A phenylalanine lies between a valine and an aspartate in a loop of the BRCT domain of DNA ligase from Vibrio cholerae. That loop and the helices near it form the site considered here, and the binder is a nanobody.

Target sequence: AVDSALAGKIVVLTGSFTQLSRNDAKAALQALGAKVTGSVSKNTDIVFAGEAAGSKLAKATELGIQVFDEQALIEFLK

Starting nanobody: QVQLQESGGGLVQAGDSLRLSCAASGRTSSISAMGWFRQAPGKEREFVAGIYTINDKPHYADFVKGRFTISRDNVKNTVYLQMNSLKPEDTAVYYCAAAVIGGLRGGEEDYDYWGQGTQVTVSS

This is the structural model for those sequences.
């Protein structure tokens, strides 16, 4: 992976994406050196939330974890 | 709750520079983007510049044309707007704004917290 703010970050994807598939998003994040996990925890660095994001979004907010939407994800993957 | 306090506004002459500051306090760890908007009398509030807090990547409105620079000090939770080569048309109240969900943002409805604004007046 190239120089990226996402390298080494623990990332969760939640909700419905309209422009990227979840699998494409996961693969792209992994190519940048991110670790994509299925659950939000204190160790999570970033959540990318699509539409209808549920309990994972609420947990991220409770834990003070940064959240970005699909458009931000697309920009970060460029 | 996040509170935003702008400072640095004032009266300057065309061609001058001015630096605005916006200090964030409260639950700032959940803030993913910060930015500046401005509103001239009788006009809608318009986006000026924004910055993502994760990578400090800036975004600018087209009218900026390299004259303004947004930056951030994550230790102080402060965002700056360096405004160079000011023109009378830059006269406005400048508002700091912060968003919980960071995205490509140019609409005021996408920002969750707002400062009270600081007046910038550029005389001809």

All structures and binding effects here are computed rather than measured, and could be mistaken. Residues are numbered sequentially along each chain, without an antibody numbering scheme. Every mutation is in the binder, and each step is compared with the current lead. At first that is the starting nanobody, which cannot be placed on the target with confidence.

The first step, T53S+G102M, is predicted to be worse than the start. It removes a methyl group in CDR2 and puts a long, flexible side chain on a CDR3 glycine. Neither version has a reliable binding mode, so contacts cannot explain the difference, and the starting design stays.

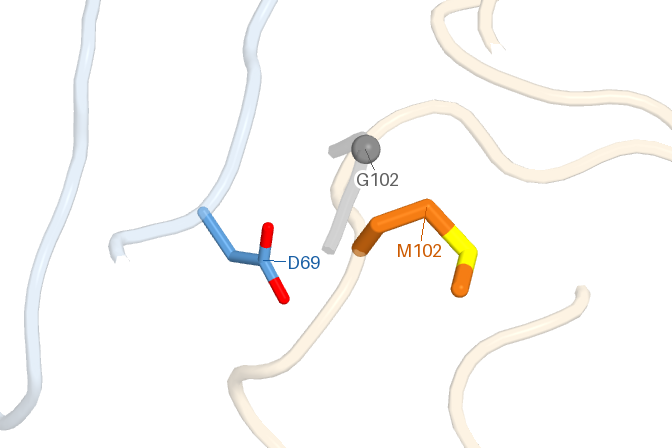
G102M near target Asp69, with the old binder laid onto the new pose, the old side chain in gray, the new one in orange and target residues in blue. Only one of the repeated predictions is pictured each time, with dashes for its possible hydrogen bonds; the description keeps to bonds found in a majority of the models.

Introducing N55V into CDR2 greatly increases predicted affinity. With asparagine there is no dependable pose, whereas with valine the nanobody settles onto the target, its Val55 lying against target Val2 and Phe76. These helical residues offer a nonpolar surface, which probably suits a small branched hydrocarbon better than an amide that must give up water to approach it. This design becomes the current lead.

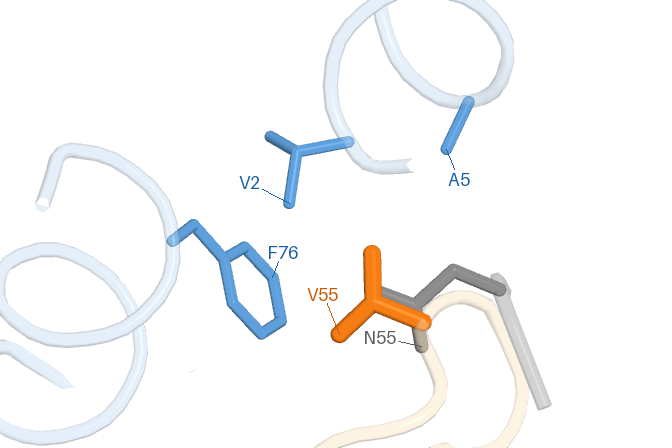
N55V with target Val2, Ala5 and Phe76.

Y52F+T53S is a large predicted setback. In the lead, binder Tyr52 rests against target Phe68, Ala72, Glu75 and Phe76 and hydrogen bonds to Glu75, while binder Thr53 hydrogen bonds to target Gln66. After the mutations the pose becomes uncertain. Phenylalanine keeps the ring but lacks the hydroxyl, so losing the bond to Glu75 is a plausible cause, although the threonine's missing methyl group may also matter.

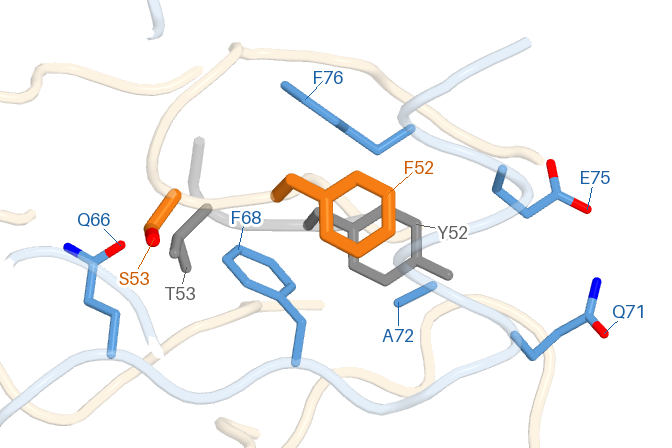
Y52F+T53S with target Gln66, Phe68, Ala72, Glu75 and Phe76.

Against the current lead, G102L is computed to be far worse. Binder Gly102 forms backbone-to-backbone hydrogen bonds with target Val67 and Asp69, on either side of the loop phenylalanine, and with leucine no convincing complex emerges. Such pairing brings the main chains very close. Glycine probably allows it because it has no side chain to accommodate and can adopt backbone angles that strain other residues.

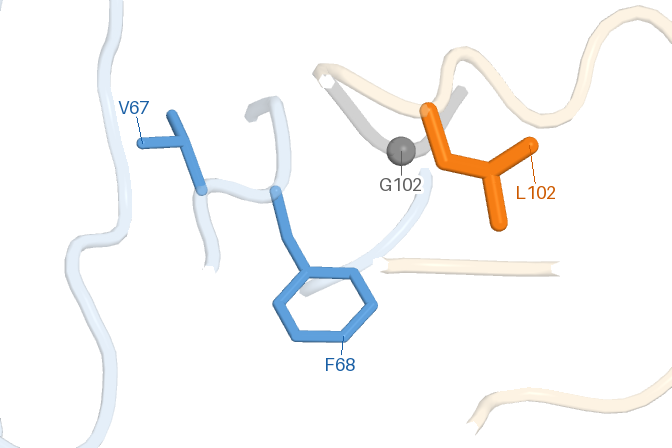
G102L with target Val67 and Phe68.

Introducing G102V+E108S sharply reduces predicted affinity. Binder Glu108, in CDR3, has no lasting contact with the target, while valine replaces the glycine that pairs with target Val67 and Asp69. The binding mode is again unresolved. Valine branches right beside the backbone and is the likelier culprit given the leucine result, but the effect of Ser108 is not separated from it.

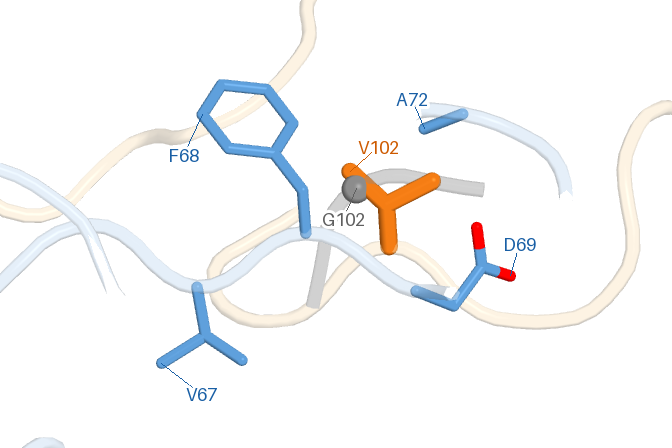
G102V with target Val67, Phe68, Asp69 and Ala72.

For I54L+V100L, the prediction is an improvement. In CDR2, binder Ile54 touches target Phe68 and Phe76. Leucine keeps both and also reaches Ala5 in a helix and Ile46 in a strand, perhaps because branching farther from the backbone lets it fill this hydrophobic hollow more fully. In CDR3, binder residue 100 only grazes target Val67, whether it is valine or leucine. The contacts point toward Leu54, though the mutations are not tested apart, and both enter the current lead.

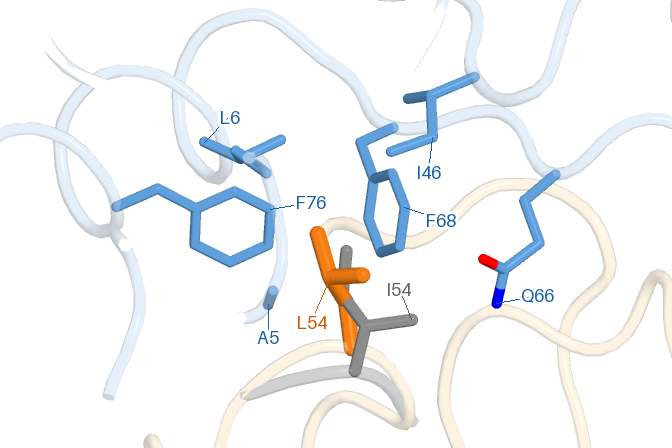
I54L with target Ala5, Ile46, Phe68 and Phe76.

Compared with this new lead, D56G is predicted to be much worse. Neither aspartate nor glycine at this CDR2 position makes steady contact with the target, yet binder Tyr52 loses its hydrogen bond to target Glu75. The effect appears indirect: glycine may loosen the loop that presents Tyr52, Leu54 and Val55. A residue can evidently matter without touching the target, and Asp56 stays.

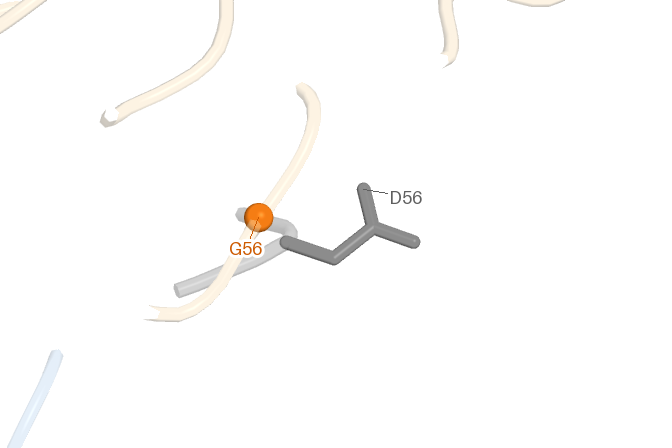
D56G, with no target residue close enough to be drawn.

Introducing V55Q+G102I causes a large fall in modelled affinity. The lead has binder Val55 against target Val2 and Phe76, and binder Gly102 paired with the target backbone; the variant has no trustworthy placement. Glutamine returns an amide to a nonpolar patch, and isoleucine adds bulk where the main chains meet. Either could be enough to account for the loss.

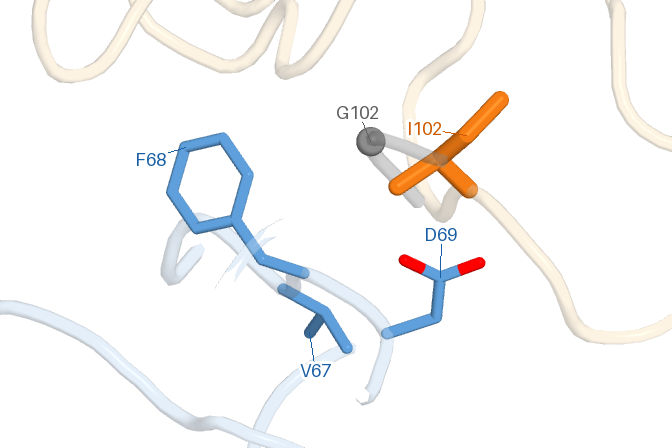
G102I with target Val67, Phe68 and Asp69.

G107L amounts to a major predicted setback. Binder Gly107 has no persistent target contact, yet with leucine in its place the complex can no longer be modelled confidently. The contacts do not explain this. One possibility is that CDR3 needs glycine here to turn into the shape that meets the target.

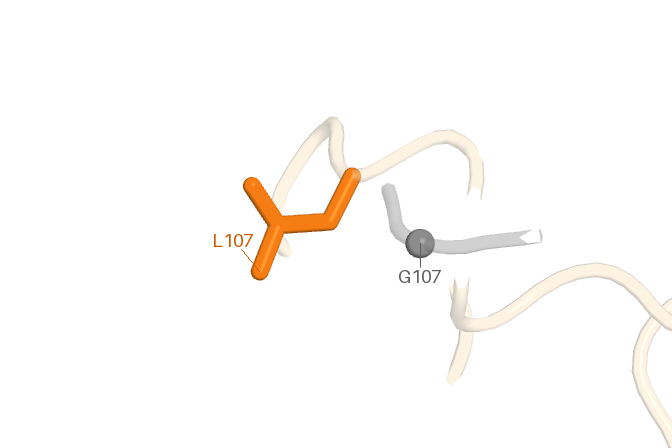
G107L, with no target residue near enough to show.

Relative to the lead, Y52D+G103A is computed to be far worse. Binder Tyr52 spans target Phe68, Ala72, Glu75 and Phe76, binder Gly103 just brushes target Asp69 and Gln71, and the variant has no settled pose. Aspartate removes the ring and would bring a negative charge near Glu75, both likely to be costly. Alanine may also restrict CDR3 next to Gly102, so the blame cannot be divided.

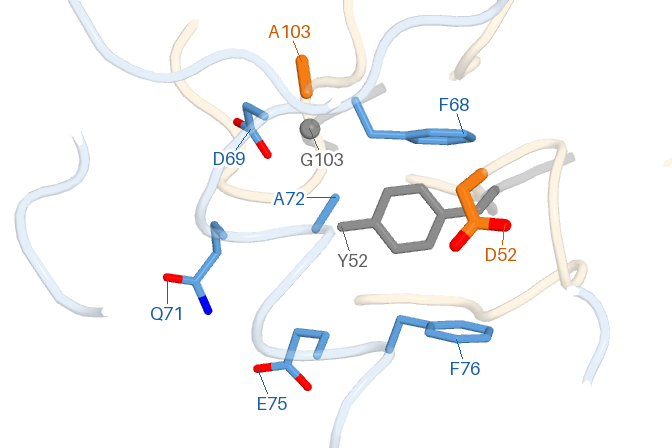
Y52D+G103A with target Phe68, Asp69, Gln71, Ala72, Glu75 and Phe76.

Introducing Y52N alone greatly lowers predicted affinity. Asparagine retains contact with target Phe68 but gives up the tyrosine's contacts with Ala72, Glu75 and Phe76, including the hydrogen bond. Binder Leu54 also shifts, leaving target Ala5 and Ile46 for Phe48 and Ala72. A short polar side chain seems unable to replace the reach and flat surface of tyrosine, which may also help seat the rest of CDR2.

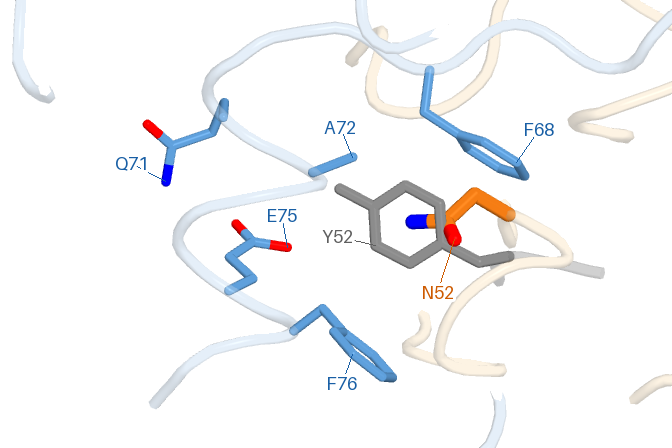
Y52N with target Phe68, Ala72, Glu75 and Phe76.

For S32Q, the computed result is a large setback. Binder Ser32, in CDR1, hydrogen bonds to the backbone of target Val67 and sits against Phe68. With glutamine the nanobody has no well-defined position. Glutamine can form hydrogen bonds too, but is probably too long for a spot where a small hydroxyl already reaches the target's main chain.

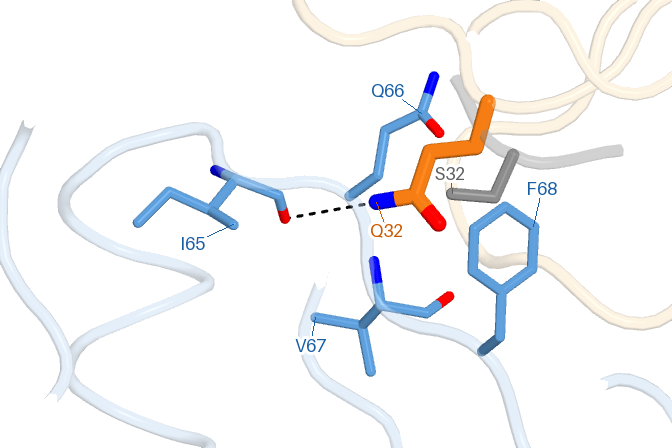
S32Q with target Gln66, Val67 and Phe68.

Against the current lead, S30R+I101L is predicted to be much worse. In CDR1, arginine touches target Gly64 just as serine does, gaining no new partner for its charge. In CDR3, binder Ile101 contacts target Leu57 and Val67, whereas leucine keeps only Val67. The lost hydrophobic contact suggests that isoleucine's shape fits better here, though the larger arginine could carry a cost of its own.

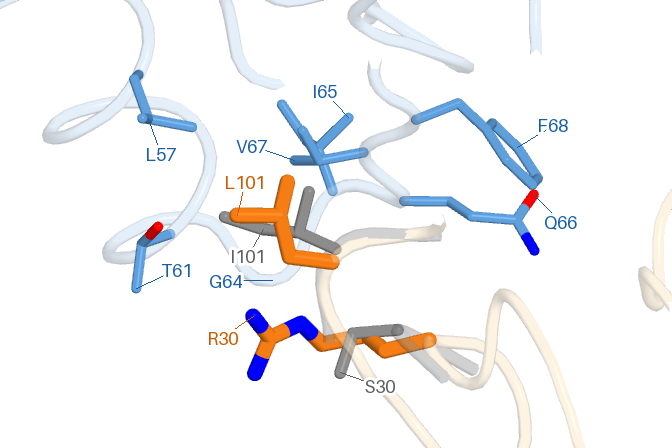
I101L+S30R with target Leu57, Gly64 and Val67.

Introducing L54I+G102P steeply decreases expected affinity. The lead's Leu54 contacts with target Ala5, Ile46, Phe68 and Phe76 and its Gly102 backbone bonds give way to an uncertain pose. Isoleucine at 54 is compatible with a defined complex in an earlier lead, so proline is the stronger suspect. It has no backbone NH to donate and a ring that fixes the main chain, both ill suited to pairing with target Val67 and Asp69.

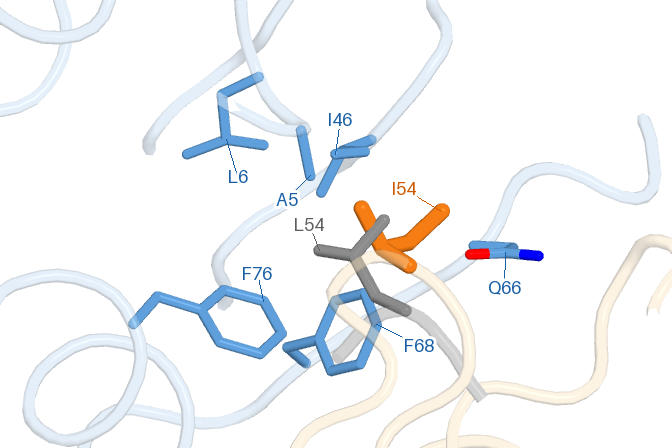
L54I with target Ala5, Ile46, Phe68 and Phe76.

Y52L+L54F is a predicted setback. Binder Leu52 keeps target Phe68 and Ala72 but loses Phe76 and Glu75, and binder His59 also loses its hydrogen bond to Glu75. Binder Phe54 retains the leucine's partners and adds target Lys9, while binder Leu104 comes against target Gln71 and Glu75. The decline is milder than with asparagine at 52, perhaps because the region stays hydrophobic, but the added packing apparently does not repay the lost hydrogen bonds.

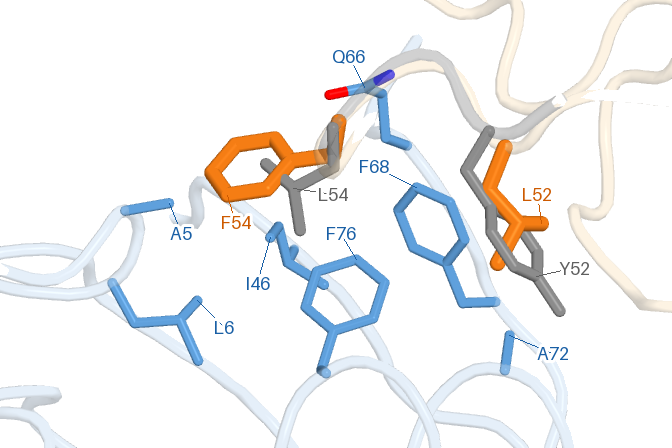
L54F+Y52L with target Ala5, Ile46, Phe68, Ala72 and Phe76.

Compared with the lead, S32N+L54M is computed to be far worse. Binder Ser32 bonds to the target's Val67 backbone and binder Leu54 fills the hollow beside target Phe68, but the variant cannot be positioned reliably. Asparagine may crowd the serine's site, as glutamine appears to. Methionine is hydrophobic but more flexible than leucine, and its own contribution is unknown.

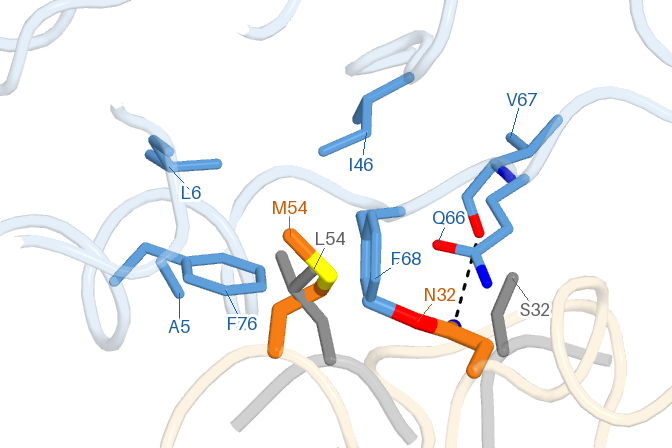
L54M+S32N with target Ala5, Ile46, Val67, Phe68 and Phe76.

Introducing L104I+Y111F into CDR3 increases predicted affinity. Binder Leu104 has no steady target contact, and isoleucine only skims target Glu75. Binder residue 111 makes no lasting contact as either tyrosine or phenylalanine. So small a change at the interface hardly explains the gain, which might come from how CDR3 folds against the nanobody. Both mutations join the current lead.

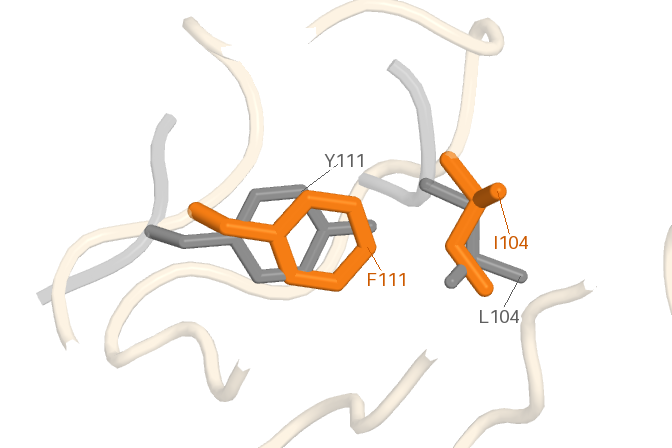
L104I+Y111F, with no target residue close enough to be drawn.

For S29V+L54E, the prediction is a large setback. In CDR1, binder Ser29 lightly touches target Gly64 and Gln66, while Val29 hydrogen bonds to Gln66 through its backbone. Binder Glu54 forms a salt bridge with target Lys9 and contacts Ile46, Gln66 and Phe68, but gives up the leucine's contacts with Ala5 and Phe76.

Elsewhere, binder Arg27 gains a hydrogen bond to the backbone of target Thr61. Binder Ser30 and Val55 lose target Gly64 and Val2, respectively, and binder Lys57 loses its bond to the Glu75 backbone. The new polar contacts probably cannot offset placing a charge in a hydrophobic hollow, although Val29 may share responsibility.

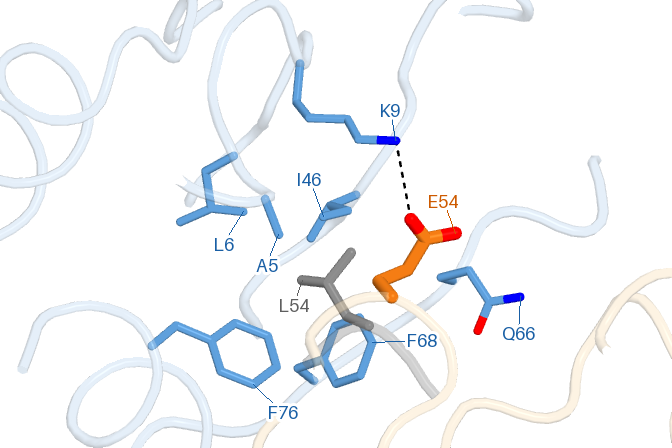
L54E with target Ala5, Lys9, Ile46, Gln66, Phe68 and Phe76.

The best design overall carries I54L+N55V+V100L+L104I+Y111F. It has a confidently modelled interface and is predicted to bind far better than the start.

Final nanobody: QVQLQESGGGLVQAGDSLRLSCAASGRTSSISAMGWFRQAPGKEREFVAGIYTLVDKPHYADFVKGRFTISRDNVKNTVYLQMNSLKPEDTAVYYCAAALIGGIRGGEEDFDYWGQGTQVTVSS

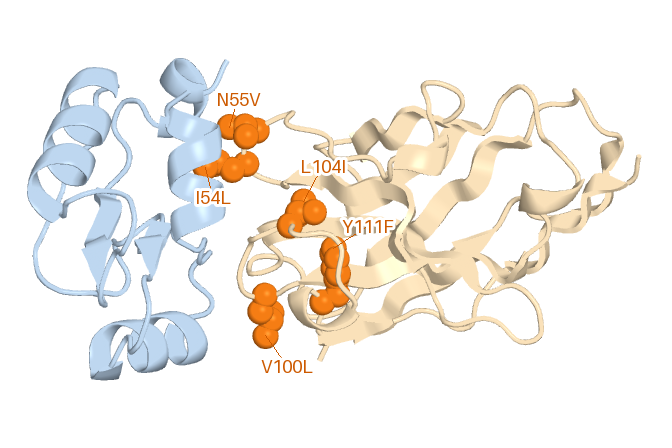
The whole final complex, with the target in pale blue, the binder in pale orange and side chains that differ from the start as orange spheres.

The predictions favor a binder that covers the hydrophobic surface around target Phe68 and Phe76 with CDR2. Binder position 52 does best with tyrosine, combining ring packing with a hydrogen bond to target Glu75. Position 54 suits a nonpolar side chain such as leucine, reaching target Ala5 and Ile46, and position 55 suits valine against target Val2 and Phe76. Around this core, binder Thr53 bonds to target Gln66, and binder Lys57 and His59 bond to Glu75.

Along the target loop from Gly64 to Asp69, the predictions favor small residues and backbone hydrogen bonds: glycine at binder position 102 and serine at 32. Binder Ile101 adds packing against target Leu57 and Val67. The backbone of binder Ile31 bonds to target Gln66 and binder Arg105 forms a salt bridge with Asp69, though neither position is varied here.

The computed results argue against any of the tested side chains at binder position 102, larger residues at 32, replacing Tyr52, and putting charges or amides on the hydrophobic face of CDR2. They also favor keeping binder Asp56 and Gly107, which make no steady target contact but may shape the loops that do.